Biochemist: A lysine stands out on the first helix of this target, with arginines just before it and hydrophobic residues just after. The protein is ribosome-binding factor A from Bacteroidota: MDSRRQQKIGMLMKEEFSSLLNKDYKVLFGKGLISVTNVKVTSDLSIARFYLSIFNVEDKEETLKRFRELTAEFRGKLGGKLRHQLRKIPEFEFYIDETLDYVFHMEQVLKDLKKE

The binder is a nanobody, numbered sequentially along its chain, and starts as: DVQLVESGGGLVQPGGSLRLSCAYSGSIYRLLDMDWYRQAPGKERELVAGINLISRNYADSTNYADSVKGRFTISRDSAKNTVYLQMNSLKPEDTAVYYCNADKLIYDREIHYWGQGTQVTVSS

Backbone model:
Amino acid sequence: MDSRRQQKIGMLMKEEFSSLLNKDYKVLFGKGLISVTNVKVTSDLSIARFYLSIFNVEDKEETLKRFRELTAEFRGKLGGKLRHQLRKIPEFEFYIDETLDYVFHMEQVLKDLKKE
Amino acid sequence: DVQLVESGGGLVQPGGSLRLSCAYSGSIYRLLDMDWYRQAPGKERELVAGINLISRNYADSTNYADSVKGRFTISRDSAKNTVYLQMNSLKPEDTAVYYCNADKLIYDREIHYWGQGTQVTVSS
């Protein structure tokens, strides 16, 4: 069960991590697209679980492995940005969200239609 | 240290419209949500509408009480540090004092700030 506080912390971390990836870590996914689809924080606020949609990347599992190798660096940067909002930055876990690959394709088609 | 000032209340006929404003100032860096609540005499304060200030996708970041869906719209103007509540098709049941609420997260704690309220009266 996610409390209101857990949900707000998850949303805050999702927005900040998405910003971090797009500004400073574009090289991590080359010409591919990586989206943070959700961040779920445990009730004791000790773990943040990041769910990633990885599209147009040759090896999704290798990309995920690189995210896991960078965990300490990511925690350091987000900890700095969220120093006053969070008492302690949670431990990070990363998962691939493969169920959204179809949805991502459909969302892109819909965006192209709406633009017209 | 966040100040909220509501305005735009008044007396209106059923079926009429009003737009409420909530101007926010002070230590506003990293405000998370802005919400409108209302309280009728003898009743508990209830959530009317909310908007998340962090998200860039406003359509996904708003929420409404069932009783106002389709009639009320929450929006923001970040350049003016103001959140609005557009209230259409007003009913006598919407008569209440409307309060603006903002929250911040400080060391894992939600800190809430309230305005003084603005009266909305829908005369039958």

Structural biologist: That design has no reliably placed complex. Every structure and outcome here comes from computation, with nothing measured in a lab. Each variant is compared with the best design so far, the incumbent.

Biochemist: What does I106Q do in the binder's CDR3?

Structural biologist: It ranks lower and is dropped. A polar amide replaces a hydrophobic side chain, but neither design docks convincingly, so contacts cannot explain the decline.

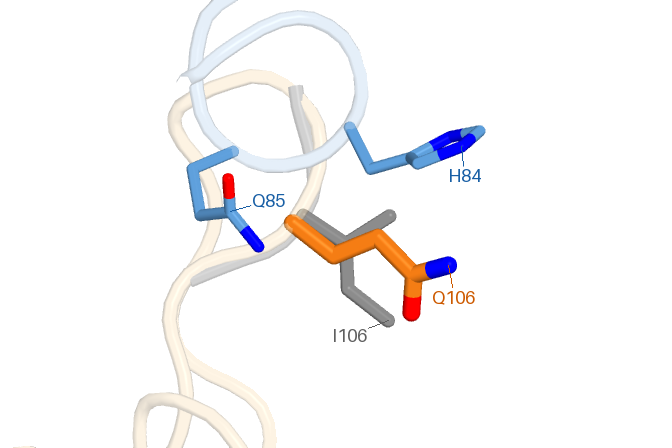
I106Q near target H84 and Q85, with the old side chain gray, the new one orange and target residues blue. Dashes in these pictures mark polar contacts in a single prediction; a bond that most other predictions lack is treated as absent in the text.

Biochemist: And Y58F, in CDR2?

Structural biologist: Predicted binding is essentially unchanged. The pose is uncertain with or without the ring's hydroxyl, and the starting design remains the incumbent.

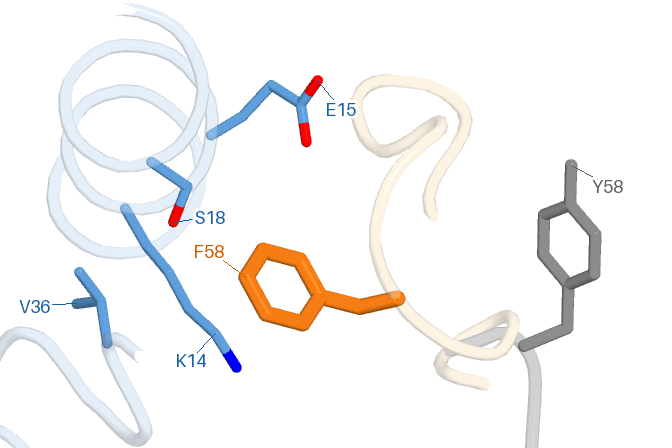
Y58F with target K14, E15, S18 and V36, the old binder laid onto the new pose.

Biochemist: What about Y107L, in CDR3?

Structural biologist: It ranks higher and becomes the incumbent. A well-defined pose now appears. L107 packs against target H84 and R87, and its backbone hydrogen-bonds to R87 and to the backbones of H84 and Q85. Perhaps the smaller leucine lets the main chains approach closely enough to pair.

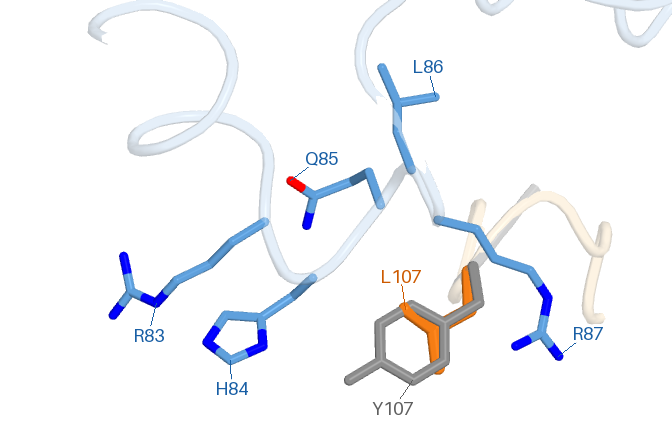
Y107L beside target R83, H84, Q85, L86 and R87.

Biochemist: Suppose S55F in CDR2 is combined with D103S in CDR3.

Structural biologist: The pair ranks worse and is discarded. In the incumbent, S55 grazes target E15 and D103 forms a salt bridge with target K8. The variant has no dependable pose. The added bulk, the missing charge or both could be responsible.

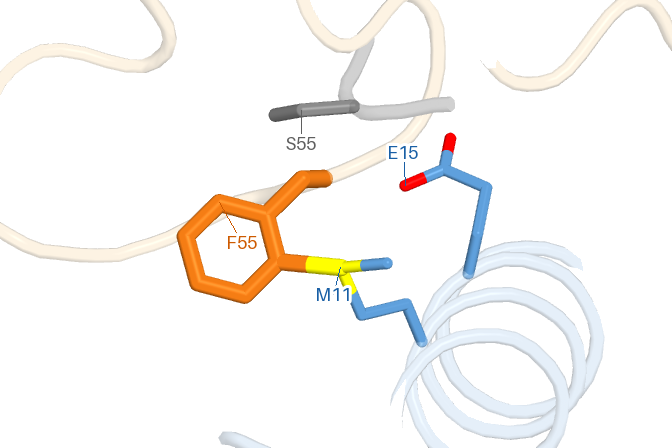
S55F near target M11 and E15.

Biochemist: How does L105S fare in CDR3?

Structural biologist: Predicted affinity falls sharply, so leucine stays. L105 lies against target R5, I9 and Q85, linking the first helix to a distant stretch of the chain. Serine is probably too small and polar to fill that space, and the pose becomes uncertain.

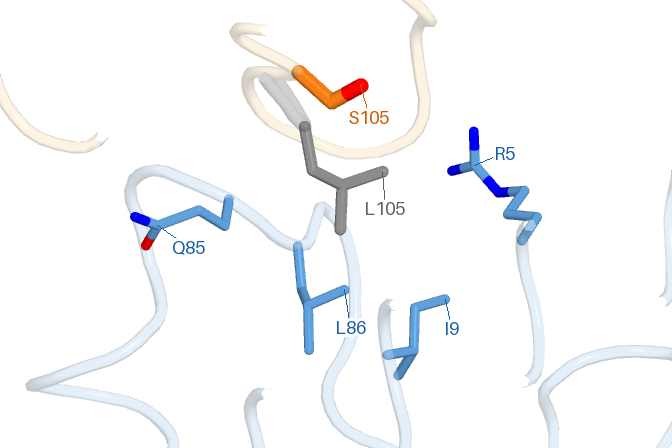
L105S among target R5, I9, Q85 and L86.

Biochemist: What happens with D33S, in CDR1?

Structural biologist: Predicted binding is improved, and the edit is kept. The aspartate's salt bridge with target K8 gives way to a hydrogen bond and packing from serine, while binder R30 loses its packing on target E16 and Q85. Binder D103 also pairs with K8, so a small neutral partner may suit that lysine better than another buried acid.

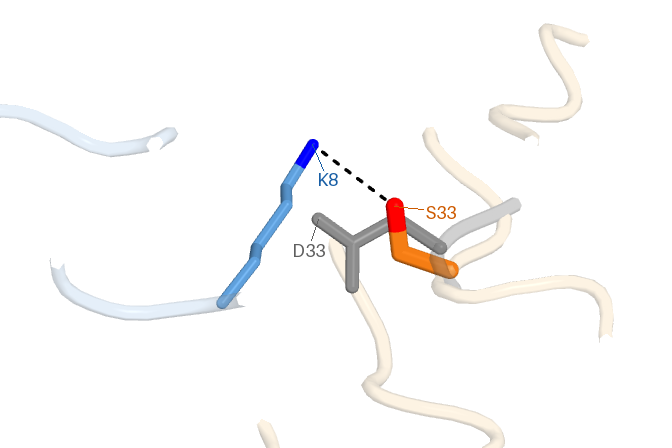
D33S next to target K8.

Biochemist: And N52V, in CDR2?

Structural biologist: This variant ranks better and takes over as incumbent. Asparagine packs on target M11, whereas valine reaches both M11 and K8. A lysine has a long hydrocarbon stem, which plausibly favors a nonpolar neighbor. Elsewhere, binder D60 gains a salt bridge with target K14.

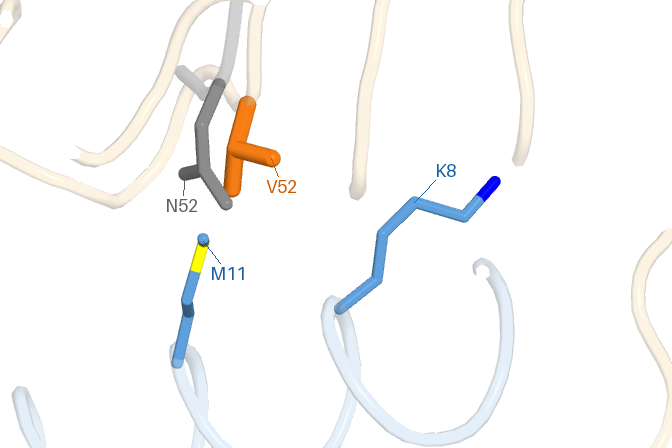
N52V with target K8 and M11.

Biochemist: What comes of L32R together with S33N in CDR1?

Structural biologist: They are predicted to be severely damaging, and neither is kept. In the incumbent, L32 rests against target K8 and S33 hydrogen-bonds to it. The variant cannot be placed reliably. Arginine could repel the lysine and asparagine could crowd it, but their effects cannot be separated.

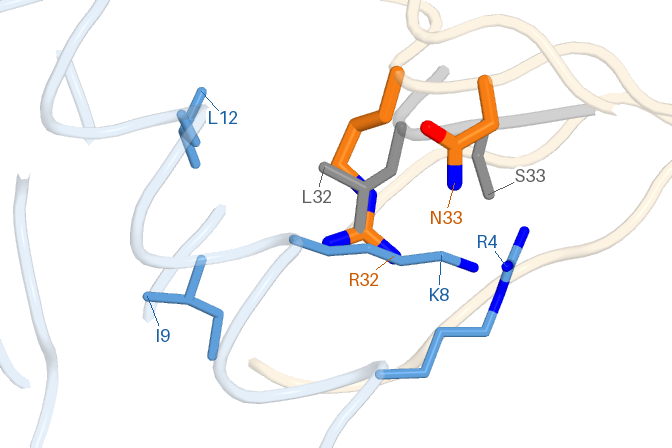
L32R and S33N near target R4, K8, I9 and L12.

Biochemist: What does Y58F do on the present incumbent?

Structural biologist: It ranks about level and is not adopted. Y58 has no persistent target contact, while F58 lies against target K14, E15 and S18. Binder R56 gains a salt bridge with target E16 and a hydrogen bond to S19, and binder N57 gains a backbone hydrogen bond to target E15. The bridge from binder D60 to target K14 disappears. New contacts do not necessarily bring a net gain.

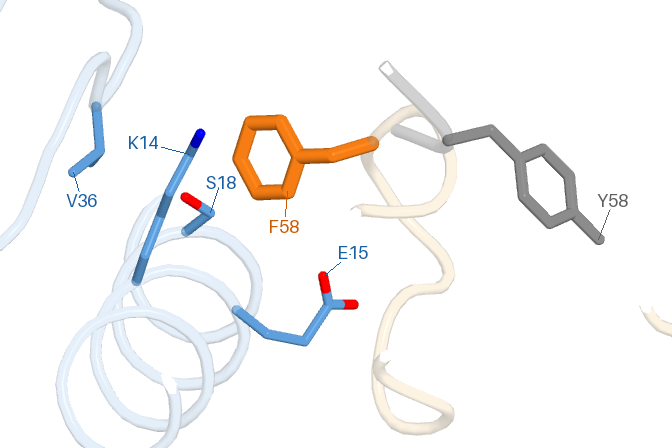
Y58F beside target K14, E15, S18 and V36, the old binder laid onto the new pose.

Biochemist: How about E110Y, in CDR3?

Structural biologist: It ranks far lower, so glutamate stays. E110 packs on target R5 and forms a salt bridge with K8. Tyrosine touches both and hydrogen-bonds to the R5 backbone, but has no charge. Binder D35 picks up a bridge to K8, and binder D108 loses its packing on target L45. The new contacts apparently cannot replace an acid in this basic patch.

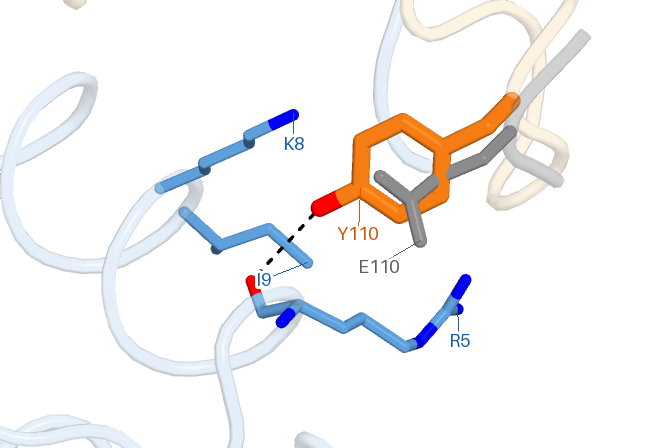
E110Y with target R5, K8 and I9.

Biochemist: And D108A, in the same loop?

Structural biologist: Predicted binding is reduced, and the incumbent stands. Alanine keeps the backbone hydrogen bonds to target R5 and Q85. It loses the aspartate's packing on target L45 and R87 and its hydrogen bond to the R87 backbone, which suggests the side chain helps secure the loop.

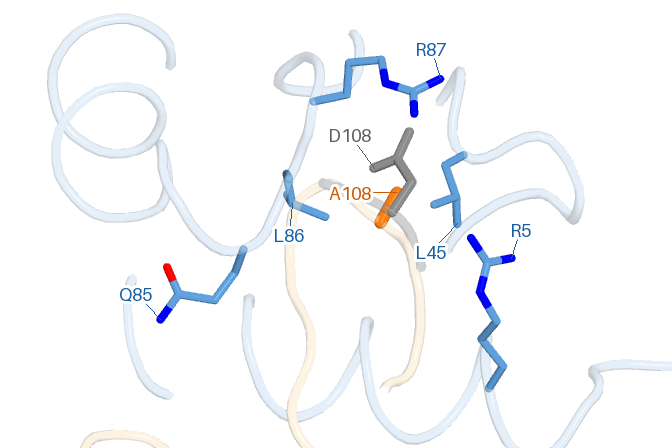
D108A among target R5, L45, Q85, L86 and R87.

Biochemist: What if CDR3 takes both D103P and E110N?

Structural biologist: Predicted affinity falls steeply, and both are rejected. Each original acid pairs with target K8, and E110 also packs on R5. With both charges gone, no reliable pose remains. Proline may also distort the loop, so charge need not be the whole explanation.

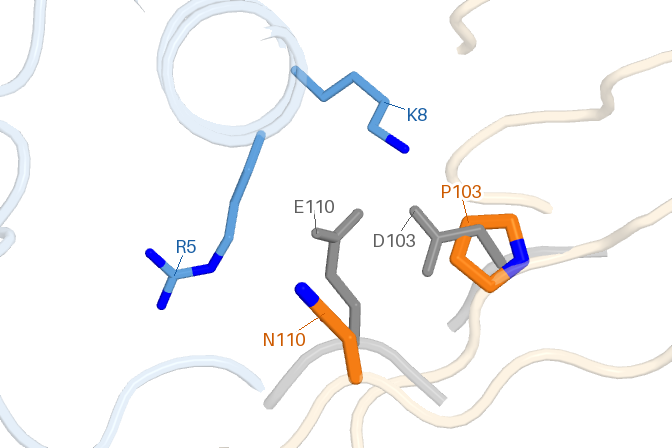
E110N and D103P near target R5 and K8, the variant laid onto the earlier design's pose.

Biochemist: How does G50Q turn out, in CDR2?

Structural biologist: It ranks much worse, and glycine is retained. G50 only brushes target R4, and glutamine only brushes R4 and K8. Those contacts hardly explain so large a drop, though there may be little room for a side chain.

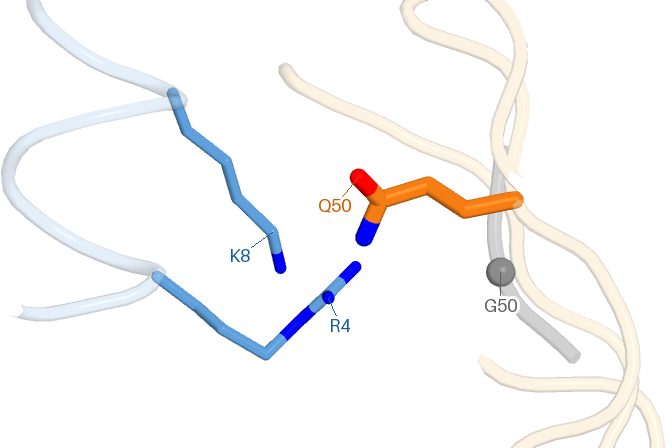
G50Q near target R4 and K8.

Biochemist: What about I54V combined with Y58F in CDR2?

Structural biologist: The combination is predicted to be advantageous, and both edits are carried forward. I54 packs on target L12, while the shorter valine contacts both M11 and L12. F58 again settles against target K14, E15 and S18, with the same gains at binder R56 and N57 and the same loss at D60. Since Y58F alone is neutral on this background, I54V appears to make the difference, though it may need F58 to do so.

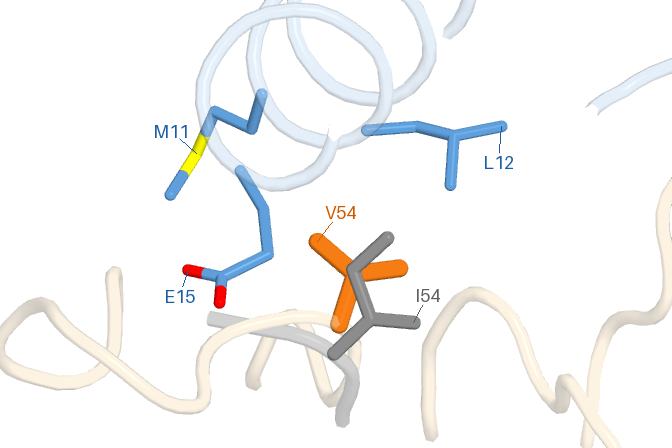
I54V with target M11, L12 and E15.

Biochemist: What does S33D do now in CDR1?

Structural biologist: It ranks far lower, and serine stays. In place of serine's hydrogen bond to target K8, aspartate packs on K8 and forms salt bridges with both K8 and R4. That looks attractive, yet this is the same preference for serine seen earlier. Stripping water from a carboxylate close to other binder acids may cost more than the bridges return.

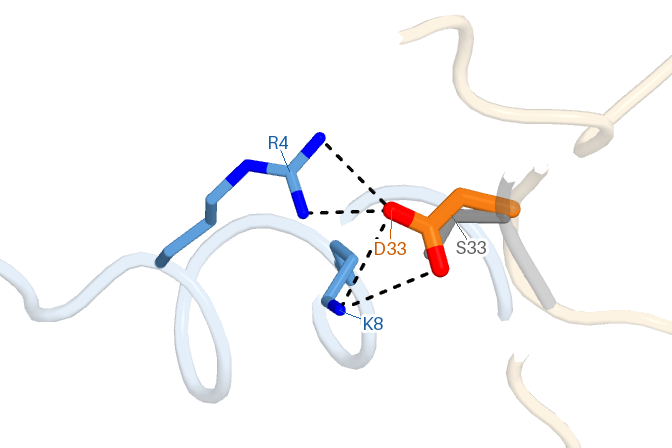
S33D beside target R4 and K8.

Biochemist: And Y29S in CDR1, with S55L in CDR2?

Structural biologist: Predicted affinity rises, making this the incumbent. Position 29 has no lasting target contact either way. S55 skims target M11 and E15, whereas leucine packs on M11. Binder R30 gains packing on target H84 and binder L32 on target L12, while binder F58 loses it on target E15. Covering the methionine is a plausible benefit, but Y29S could be repositioning CDR1, so neither gets sole credit.

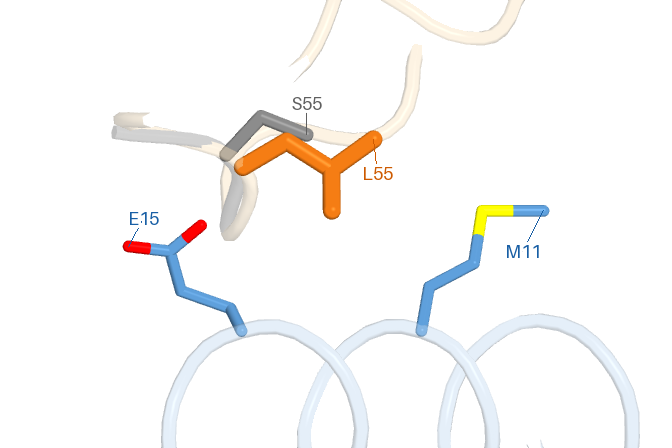
S55L near target M11 and E15.

Biochemist: What follows from R30S in CDR1 plus L55V in CDR2?

Structural biologist: This variant ranks lower and is set aside. R30 lies against target H84 and Q85, but serine reaches only Q85. Valine merely grazes target M11 and E15, giving up leucine's packing on M11, although binder F58 regains its contact with E15. Either shortened side chain could account for the decline.

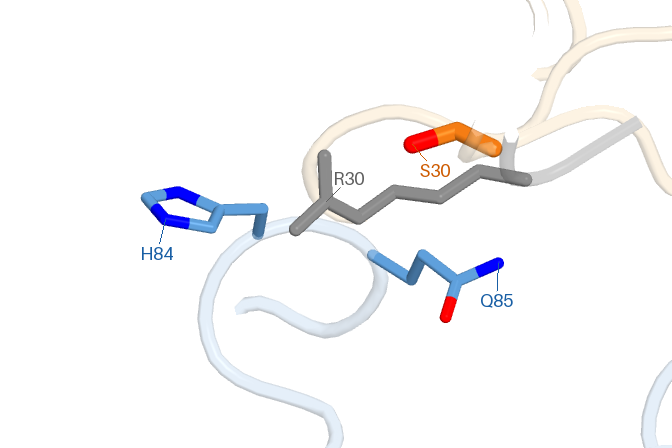
R30S with target H84 and Q85.

Biochemist: How does L32D fare in CDR1?

Structural biologist: Predicted binding is greatly reduced, and leucine is kept. L32 packs on target K8 and L12, and with aspartate the pose becomes unreliable. Despite the nearby positive charge, this spot seems to call for a hydrophobic side chain.

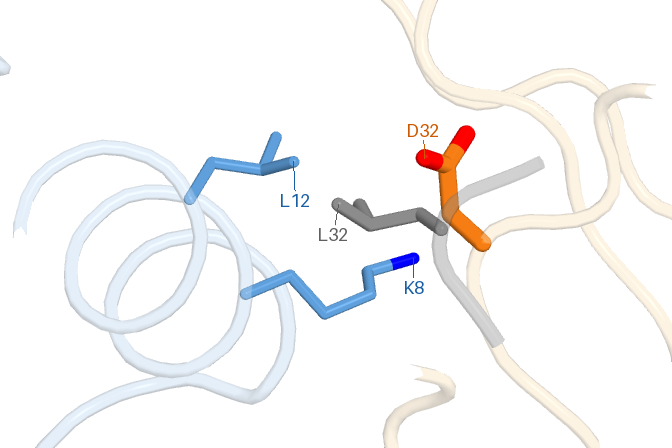
L32D near target K8 and L12.

Biochemist: Which design comes out best overall?

Structural biologist: The one carrying Y29S, D33S, N52V, I54V, S55L, Y58F and Y107L. It ranks far above the start and has a confidently predicted interface. Its sequence is: DVQLVESGGGLVQPGGSLRLSCAYSGSISRLLSMDWYRQAPGKERELVAGIVLVLRNFADSTNYADSVKGRFTISRDSAKNTVYLQMNSLKPEDTAVYYCNADKLILDREIHYWGQGTQVTVSS

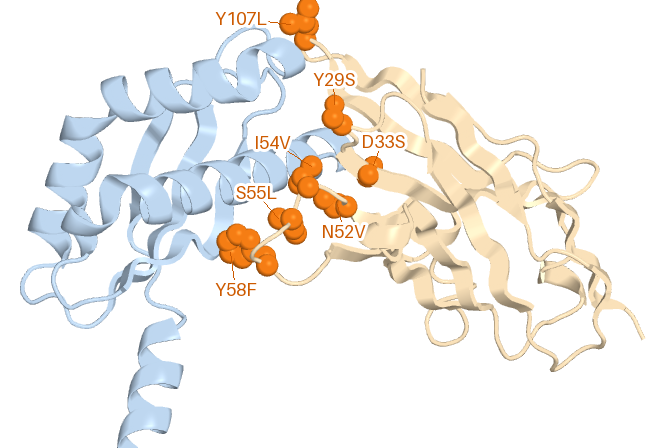
The final complex, with the target pale blue, the binder pale orange and side chains that differ from the start as orange spheres.

Biochemist: So what does this target want from a binder?

Structural biologist: The predictions favor surrounding target K8 with mixed chemistry: acids at binder 103 and 110, a small neutral hydrogen-bonding residue at 33, and nonpolar side chains at 32 and 52. Next to it, target M11 and L12 suit aliphatic cover from binder L32, V52, V54 and L55.

In CDR3, they favor leucine at 105 against target I9 and Q85, leucine at 107 where the backbone pairs with target H84 and Q85, and aspartate at 108 against target L45 and R87. Around the edges, binder D35 pairs with target R4, and binder R56 and N57 make polar contacts across target E15, E16 and S19, though these positions are untested.

The predictions argue against acids at binder 32 or 33, glutamine in place of G50, a small polar residue at 105, trimming D108 to alanine, and giving up the charge at 110. Although this patch is basic, an acid is favored only at particular positions, and much of the modelled interface rests on hydrophobic packing and backbone hydrogen bonds.